The target is a DUF4830 domain-containing protein from Bacillales.

Target sequence: MNTLKYLLILFLLSLSIGCTGETKTTSEQSISRSYLEEKGYRISSKDGQVESYELTEQKLSVLPYMMYWGLQRVNPSDYIGKTIHIQKFTVTNHPLSKDKVDVFVYLADGQPIGGTSFPYGDTTDGGYWSIEGKNLEDIQGMSYQEWRKSWTEKYKSTSPDEA

Starting binder: MMKLIAQYTNYKDGISIEAALEIGEDGRVAIIYGIYNPDDPKEPISEERLEEIKKEVREIFKPPIEEYKEENQ

Every structure and binding outcome described here comes from computational prediction rather than measurement.

## Variant 1: Gly34

The first substitution takes the binder's glycine 34 to tryptophan. Gly34 sits in the third strand, grazing the target's Leu63 and Tyr144.

The variant is predicted to bind far more weakly, so the starting design remains the incumbent, the best so far. Trp34 lies against target Leu63, Met67, Tyr128 and Tyr144, but binder Ile32 loses Leu63 and Met67. The big ring probably displaces existing packing.

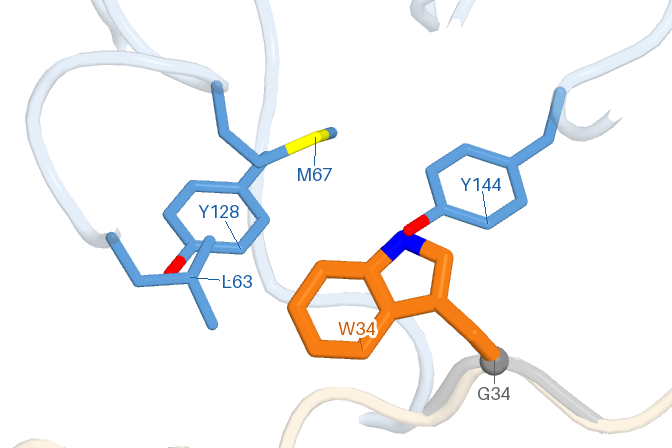
Glycine 34 to tryptophan, with the old residue overlaid in gray, the new in orange, and target Leu63, Met67, Tyr128 and Tyr144 in blue. In every panel, a dashed line is a polar contact in that particular model; only those that persist from model to model count as bonds in the text.

## Variant 2: Leu4 and Glu22

This variant changes leucine 4 to glutamate in the first strand and glutamate 22 to aspartate in the second. Both original residues touch target Pro64, and Glu22 hydrogen-bonds to target Tyr68 and Tyr128.

Predicted affinity hardly moves, and neither substitution is kept. Glu4 makes only glancing contact, while Asp22 preserves both hydrogen bonds, which may be enough here.

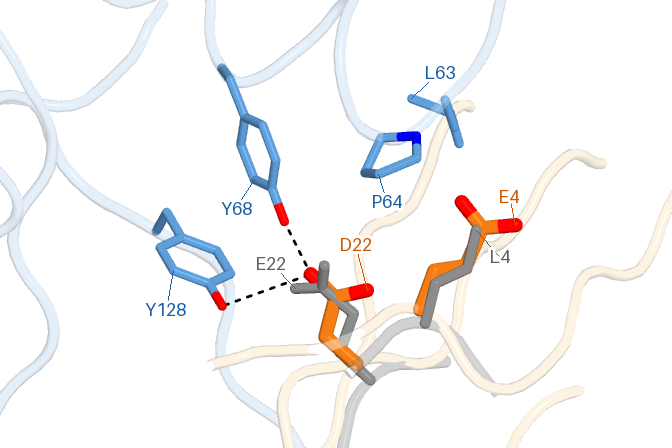
Leucine 4 to glutamate and glutamate 22 to aspartate, with target Leu63, Pro64, Tyr68 and Tyr128.

## Variant 3: Glu22

Changing glutamate 22 to arginine reverses the charge beside those two target tyrosines.

Binding is predicted to stay about the same, so Glu22 remains. Arg22 retains target Pro64 and the Tyr68 hydrogen bond, trading the Tyr128 bond for a salt bridge to Glu51. Either charge seems acceptable.

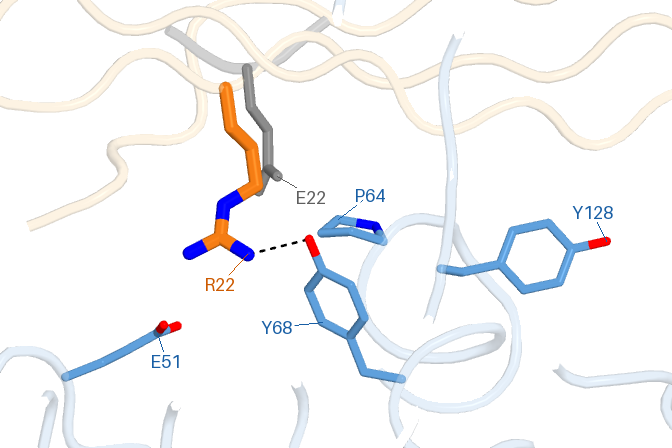
Glutamate 22 to arginine, with target Glu51, Pro64, Tyr68 and Tyr128.

## Variant 4: Glu22

Next comes glutamate 22 to tyrosine, replacing the hydrogen-bonding carboxylate with an aromatic ring.

This is expected to reduce affinity. Tyr22 still rests on target Pro64 but bonds to neither Tyr68 nor Tyr128, suggesting that packing alone is insufficient here.

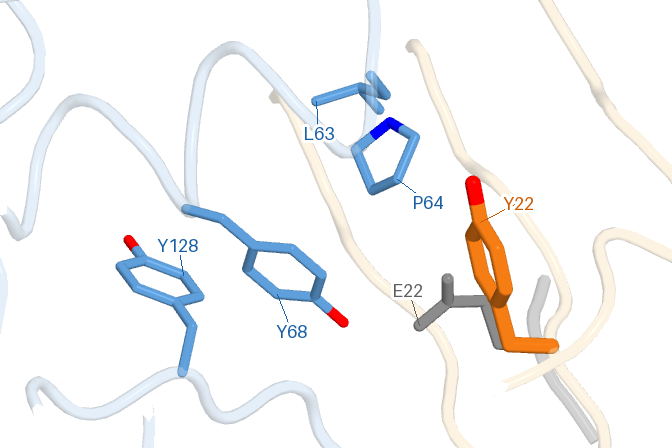
Glutamate 22 to tyrosine, with target Leu63, Pro64, Tyr68 and Tyr128.

## Variant 5: Val29

The substitution is valine 29 to aspartate, in the third strand. Val29 leans on target Thr123 and shares a backbone hydrogen bond with Thr124.

Expected affinity is essentially unchanged, and the incumbent stays. Asp29 only brushes target Thr124, so the valine's packing appears dispensable.

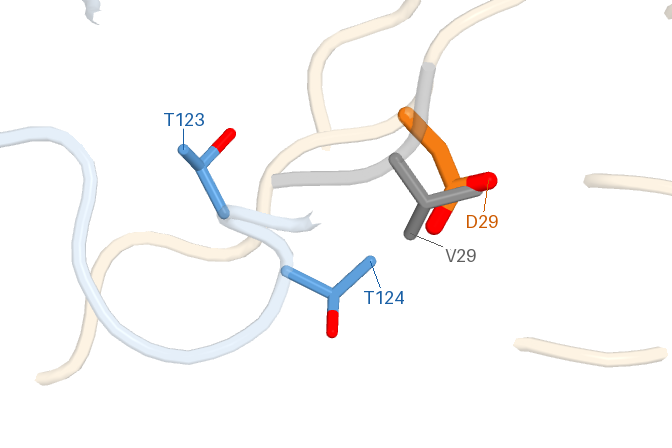
Valine 29 to aspartate, beside target Thr123 and Thr124.

## Variant 6: Ala19

In the second strand, alanine 19 to tryptophan enlarges a residue that scarcely reaches target Leu63.

Much weaker binding is predicted. Trp19 is no more engaged, and binder Tyr33 loses its hydrogen bond to target Asp125. The contacts hardly explain so large a drop; the ring may disturb the binder's own fold.

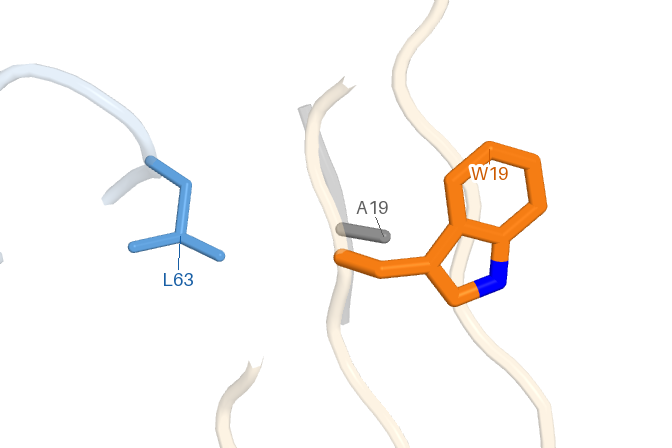
Alanine 19 to tryptophan, with target Leu63.

## Variant 7: Ala19 and Arg28

Here alanine 19 to proline accompanies arginine 28 to glutamine. Unlike the peripheral Ala19, third-strand Arg28 is busy: it forms a salt bridge with target Asp102, bonds to the Pro119 backbone, and touches Phe118, Tyr120 and Asp122.

Together they are expected to reduce affinity sharply. Pro19 has no consistent target contact, and Gln28 makes only faint ones. Losing the salt bridge could be responsible, as could proline, which lacks the backbone hydrogen used in strand pairing.

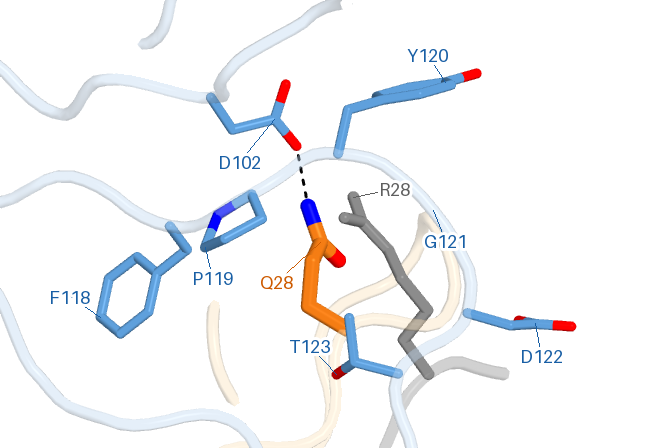
Arginine 28 to glutamine, with target Asp102 and Phe118 through Thr123.

## Variant 8: Met1 and Ala20

This pair is methionine 1 to glutamate and alanine 20 to methionine. Met1, at the chain's tip, touches target Val50, while second-strand Ala20 sits against target Leu63 and Pro64.

The variant is predicted to bind far more weakly. It cannot be placed reliably on the target, so its contacts are unknown. Crowding by Met20 is plausible, but Glu1 may contribute.

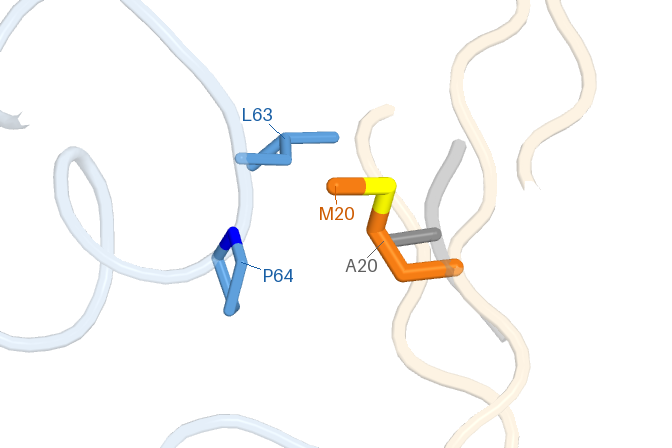
Alanine 20 to methionine, with target Leu63 and Pro64.

## Variant 9: Ala20

Changing alanine 20 to serine adds a hydroxyl next to target Leu63 and Pro64.

Tighter binding is predicted, and Ser20 joins the incumbent. It touches both residues only lightly, and binder Glu22 loses contact with target Pro64, so the contacts do not explain the gain.

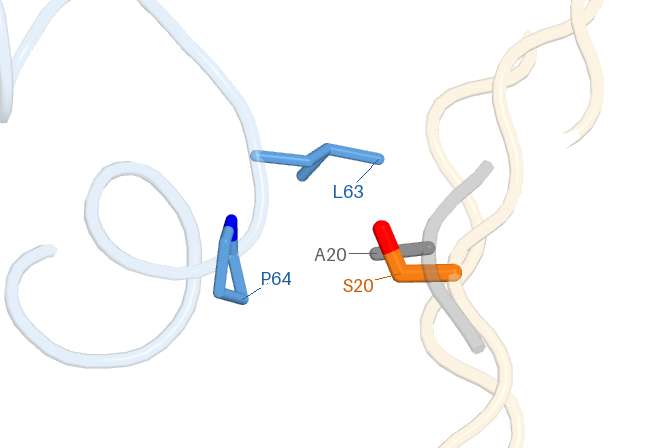
Alanine 20 to serine, beside target Leu63 and Pro64.

## Variant 10: Ile32 and Tyr36

Two third-strand residues change: isoleucine 32 to valine and tyrosine 36 to glutamate. In the incumbent, Ile32 nestles among target Leu63, Met67, Tyr68 and Tyr128, and Tyr36 lies along target Arg148 and Lys149.

The pair is expected to reduce affinity greatly, and no dependable bound arrangement emerges. Both substitutions remove nonpolar surface, which may outweigh any attraction between glutamate and the positive target residues. Their effects cannot be separated.

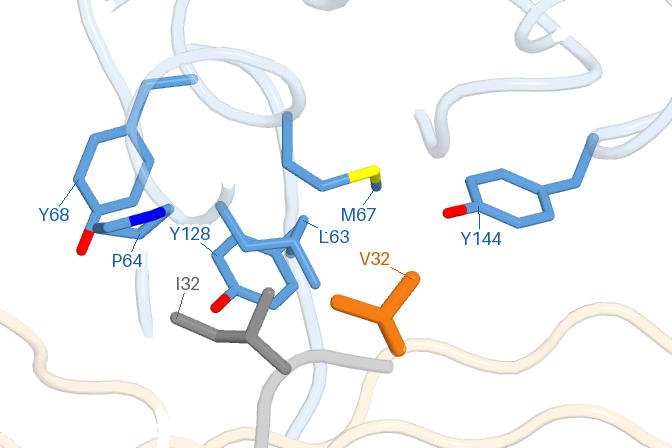
Isoleucine 32 to valine, with target residues including Leu63, Met67, Tyr68 and Tyr128.

## Variant 11: Ala30

On the same strand, alanine 30 to valine enlarges a side chain that meets target Phe118.

This is expected to enhance affinity, and Val30 is carried forward. It reaches target Thr124 as well as Phe118, while binder Glu22 settles against target Pro64 and Tyr68 but loses its Tyr128 bond. Valine suits strands and probably fills spare room here.

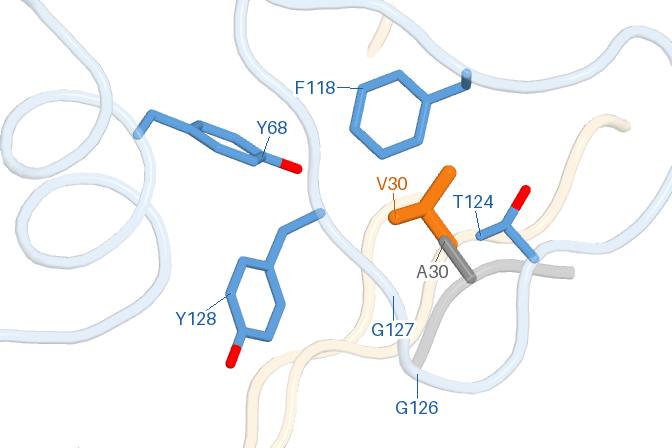
Alanine 30 to valine, with target residues including Tyr68, Phe118, Thr124 and Tyr128.

## Variant 12: Met1 and Gly24

This variant combines methionine 1 to glutamine with glycine 24 to phenylalanine. Met1 touches target Val50; Gly24, in the second strand, has no lasting target contact.

The result is predicted to bind more tightly, and both substitutions enter the incumbent. Gln1 keeps the Val50 contact, and Phe24 lies against target Lys88, Phe104 and Phe118. Binder Met2 also gains target Phe118. Covering this aromatic patch is a plausible explanation, although neither substitution is tested alone.

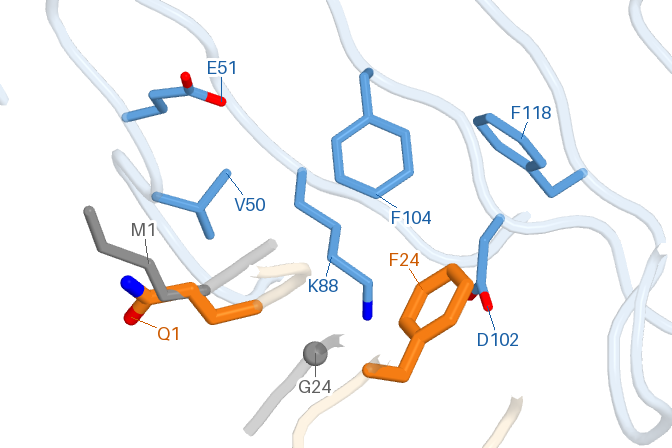
Methionine 1 to glutamine and glycine 24 to phenylalanine, with target residues including Val50, Lys88, Phe104 and Phe118.

## Variant 13: Ser16 and Glu18

The second strand receives serine 16 to phenylalanine and glutamate 18 to glutamine. Ser16 has no regular partner, whereas Glu18 touches target Leu63 and forms a salt bridge with Arg148.

Predicted affinity falls steeply, and the binder's placement becomes uncertain. Neutral glutamine cannot sustain the salt bridge, though the added phenylalanine could also be at fault.

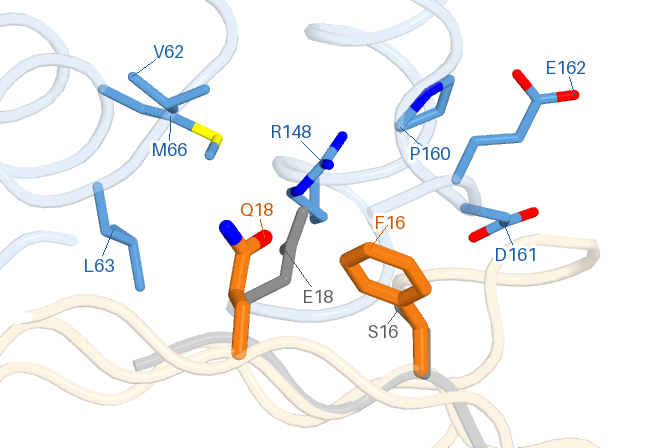
Serine 16 to phenylalanine and glutamate 18 to glutamine, overlaid on the earlier pose, with target residues including Leu63 and Arg148.

## Variant 14: Val29

With valine 29 to glutamine, a longer polar side chain takes the place beside target Thr123 and Thr124.

The variant is predicted to bind about as tightly as the incumbent, which keeps Val29. Gln29 preserves the Thr123 packing and Thr124 backbone pairing, and adds a backbone hydrogen bond to Thr123. Side-chain identity again seems to matter little.

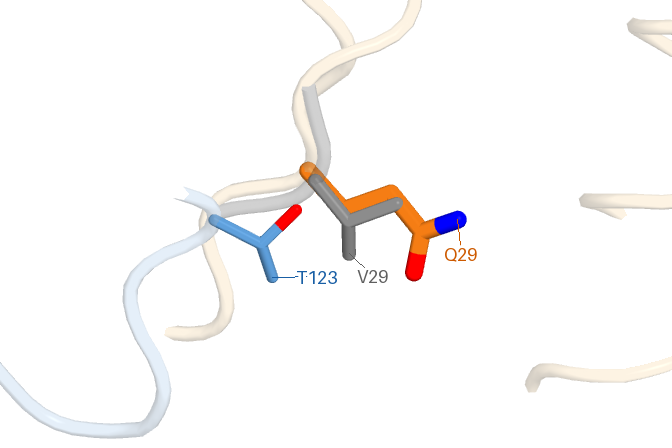
Valine 29 to glutamine, beside target Thr123.

## Variant 15: Met2

In the first strand, methionine 2 to phenylalanine replaces a residue touching target Phe104 and Phe118.

The substitution is expected to reduce affinity. Phe2 holds on to Phe104 but loses Phe118, so flexible methionine may fit this surface better than a rigid ring.

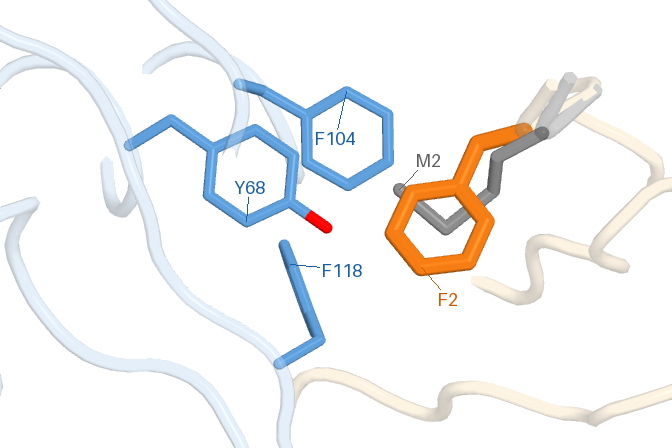
Methionine 2 to phenylalanine, with target Tyr68, Phe104 and Phe118.

## Variant 16: Glu22

Glutamate 22 to aspartate returns, this time alone. Glu22 now rests on target Pro64 and Tyr68 and hydrogen-bonds to the latter.

Weaker binding is predicted. Asp22 keeps the hydrogen bond but loses the packing, and several binder contacts with target Gln145 rearrange. Aspartate is tolerated in variant 2, where it also bonds to target Tyr128, so the cost of shortening apparently depends on the surrounding design.

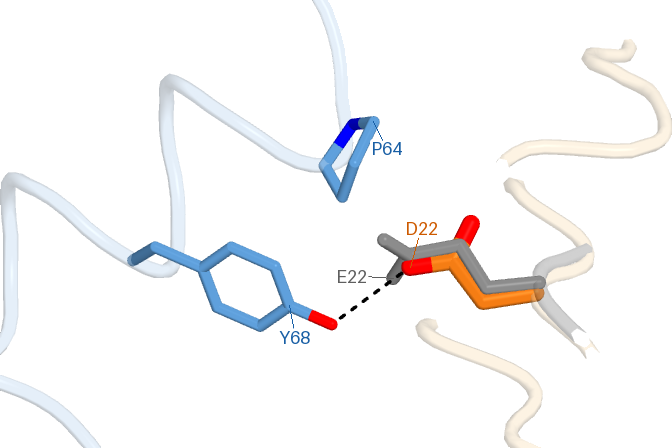
Glutamate 22 to aspartate, with target Pro64 and Tyr68.

## Variant 17: Glu22

Changing glutamate 22 to methionine offers target Pro64 and Tyr68 a nonpolar side chain of similar length.

This variant is predicted to bind more weakly. Met22 retains only Pro64, and binder Leu4, Glu18 and Ser20 lose contacts around target Leu63 and Pro64. As with tyrosine, the missing hydrogen bond is a likely contributor.

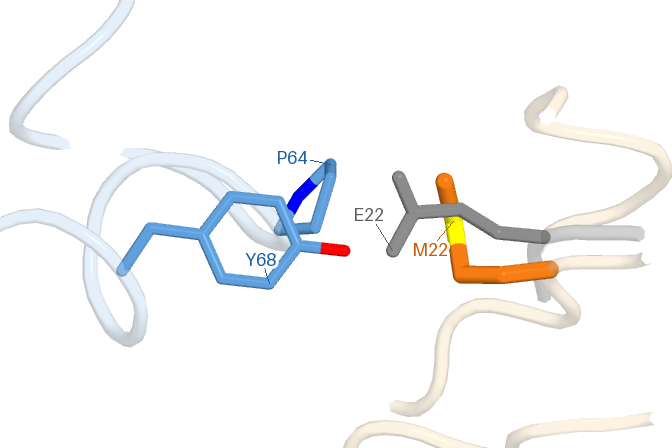
Glutamate 22 to methionine, with target Pro64 and Tyr68.

## Variant 18: Ala19 and Val29

Here alanine 19 to valine joins valine 29 to glutamine. Ala19 skims target Leu63, while Val29 engages target Thr123 and Thr124.

The combination is expected to reduce affinity. Val19 still scarcely reaches Leu63, and Gln29 only brushes Thr123, without the Thr124 backbone bond. Since Gln29 alone is neutral, suspicion falls on Val19 or the pairing, perhaps through crowding within the binder.

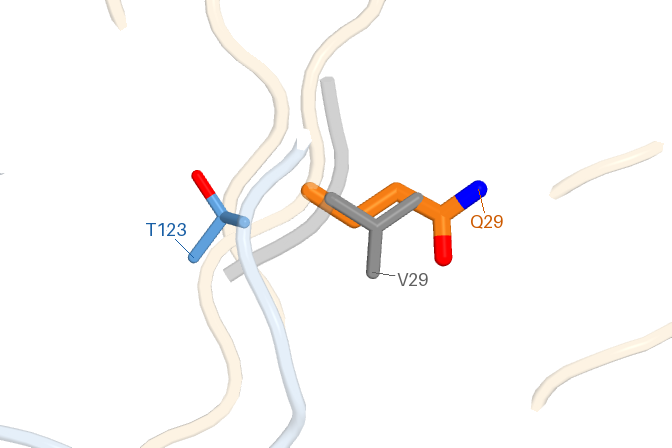
Valine 29 to glutamine, with target Thr123.

## What this target wants

The best design carries Gln1, Ser20, Phe24 and Val30. It is predicted to bind far more tightly than the starting binder, with a confidently modelled interface.

Final binder: QMKLIAQYTNYKDGISIEASLEIFEDGRVVIIYGIYNPDDPKEPISEERLEEIKKEVREIFKPPIEEYKEENQ

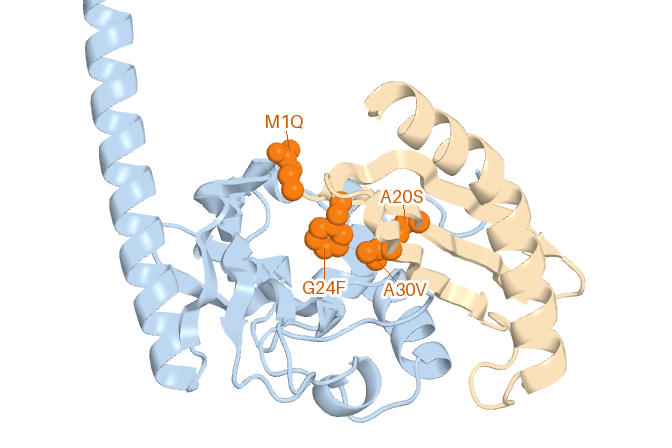
The final complex, with the target pale blue, the binder pale orange and substituted side chains as orange spheres.

The predictions favor a binder strand whose backbone, at positions 29 and 31, pairs with target Thr124 and Gly126, flanked by fitted hydrophobic side chains. Flexible Met2, aromatic Phe24 and compact Val30 cover the target's Phe104 and Phe118 patch. Binder Ile32 meets target Leu63, Met67 and Tyr68, and binder Tyr36 lies along the target helix bearing Tyr144 and Arg148.

Around this core, binder Glu18, Arg28 and Arg58 form salt bridges with target Arg148, Asp102 and Asp125, respectively, although none is tested in isolation. Binder position 22 favors a polar side chain long enough to both pack and hydrogen-bond at target Tyr68, while position 29 accepts polar replacements.

The predictions favor keeping binder positions 19 and 34 small, and probably 20 too, where serine does best. They disfavor phenylalanine at 2 and tyrosine or methionine at 22, and suggest caution about removing the charges at 18 and 28 or trimming the packing at 32 and 36.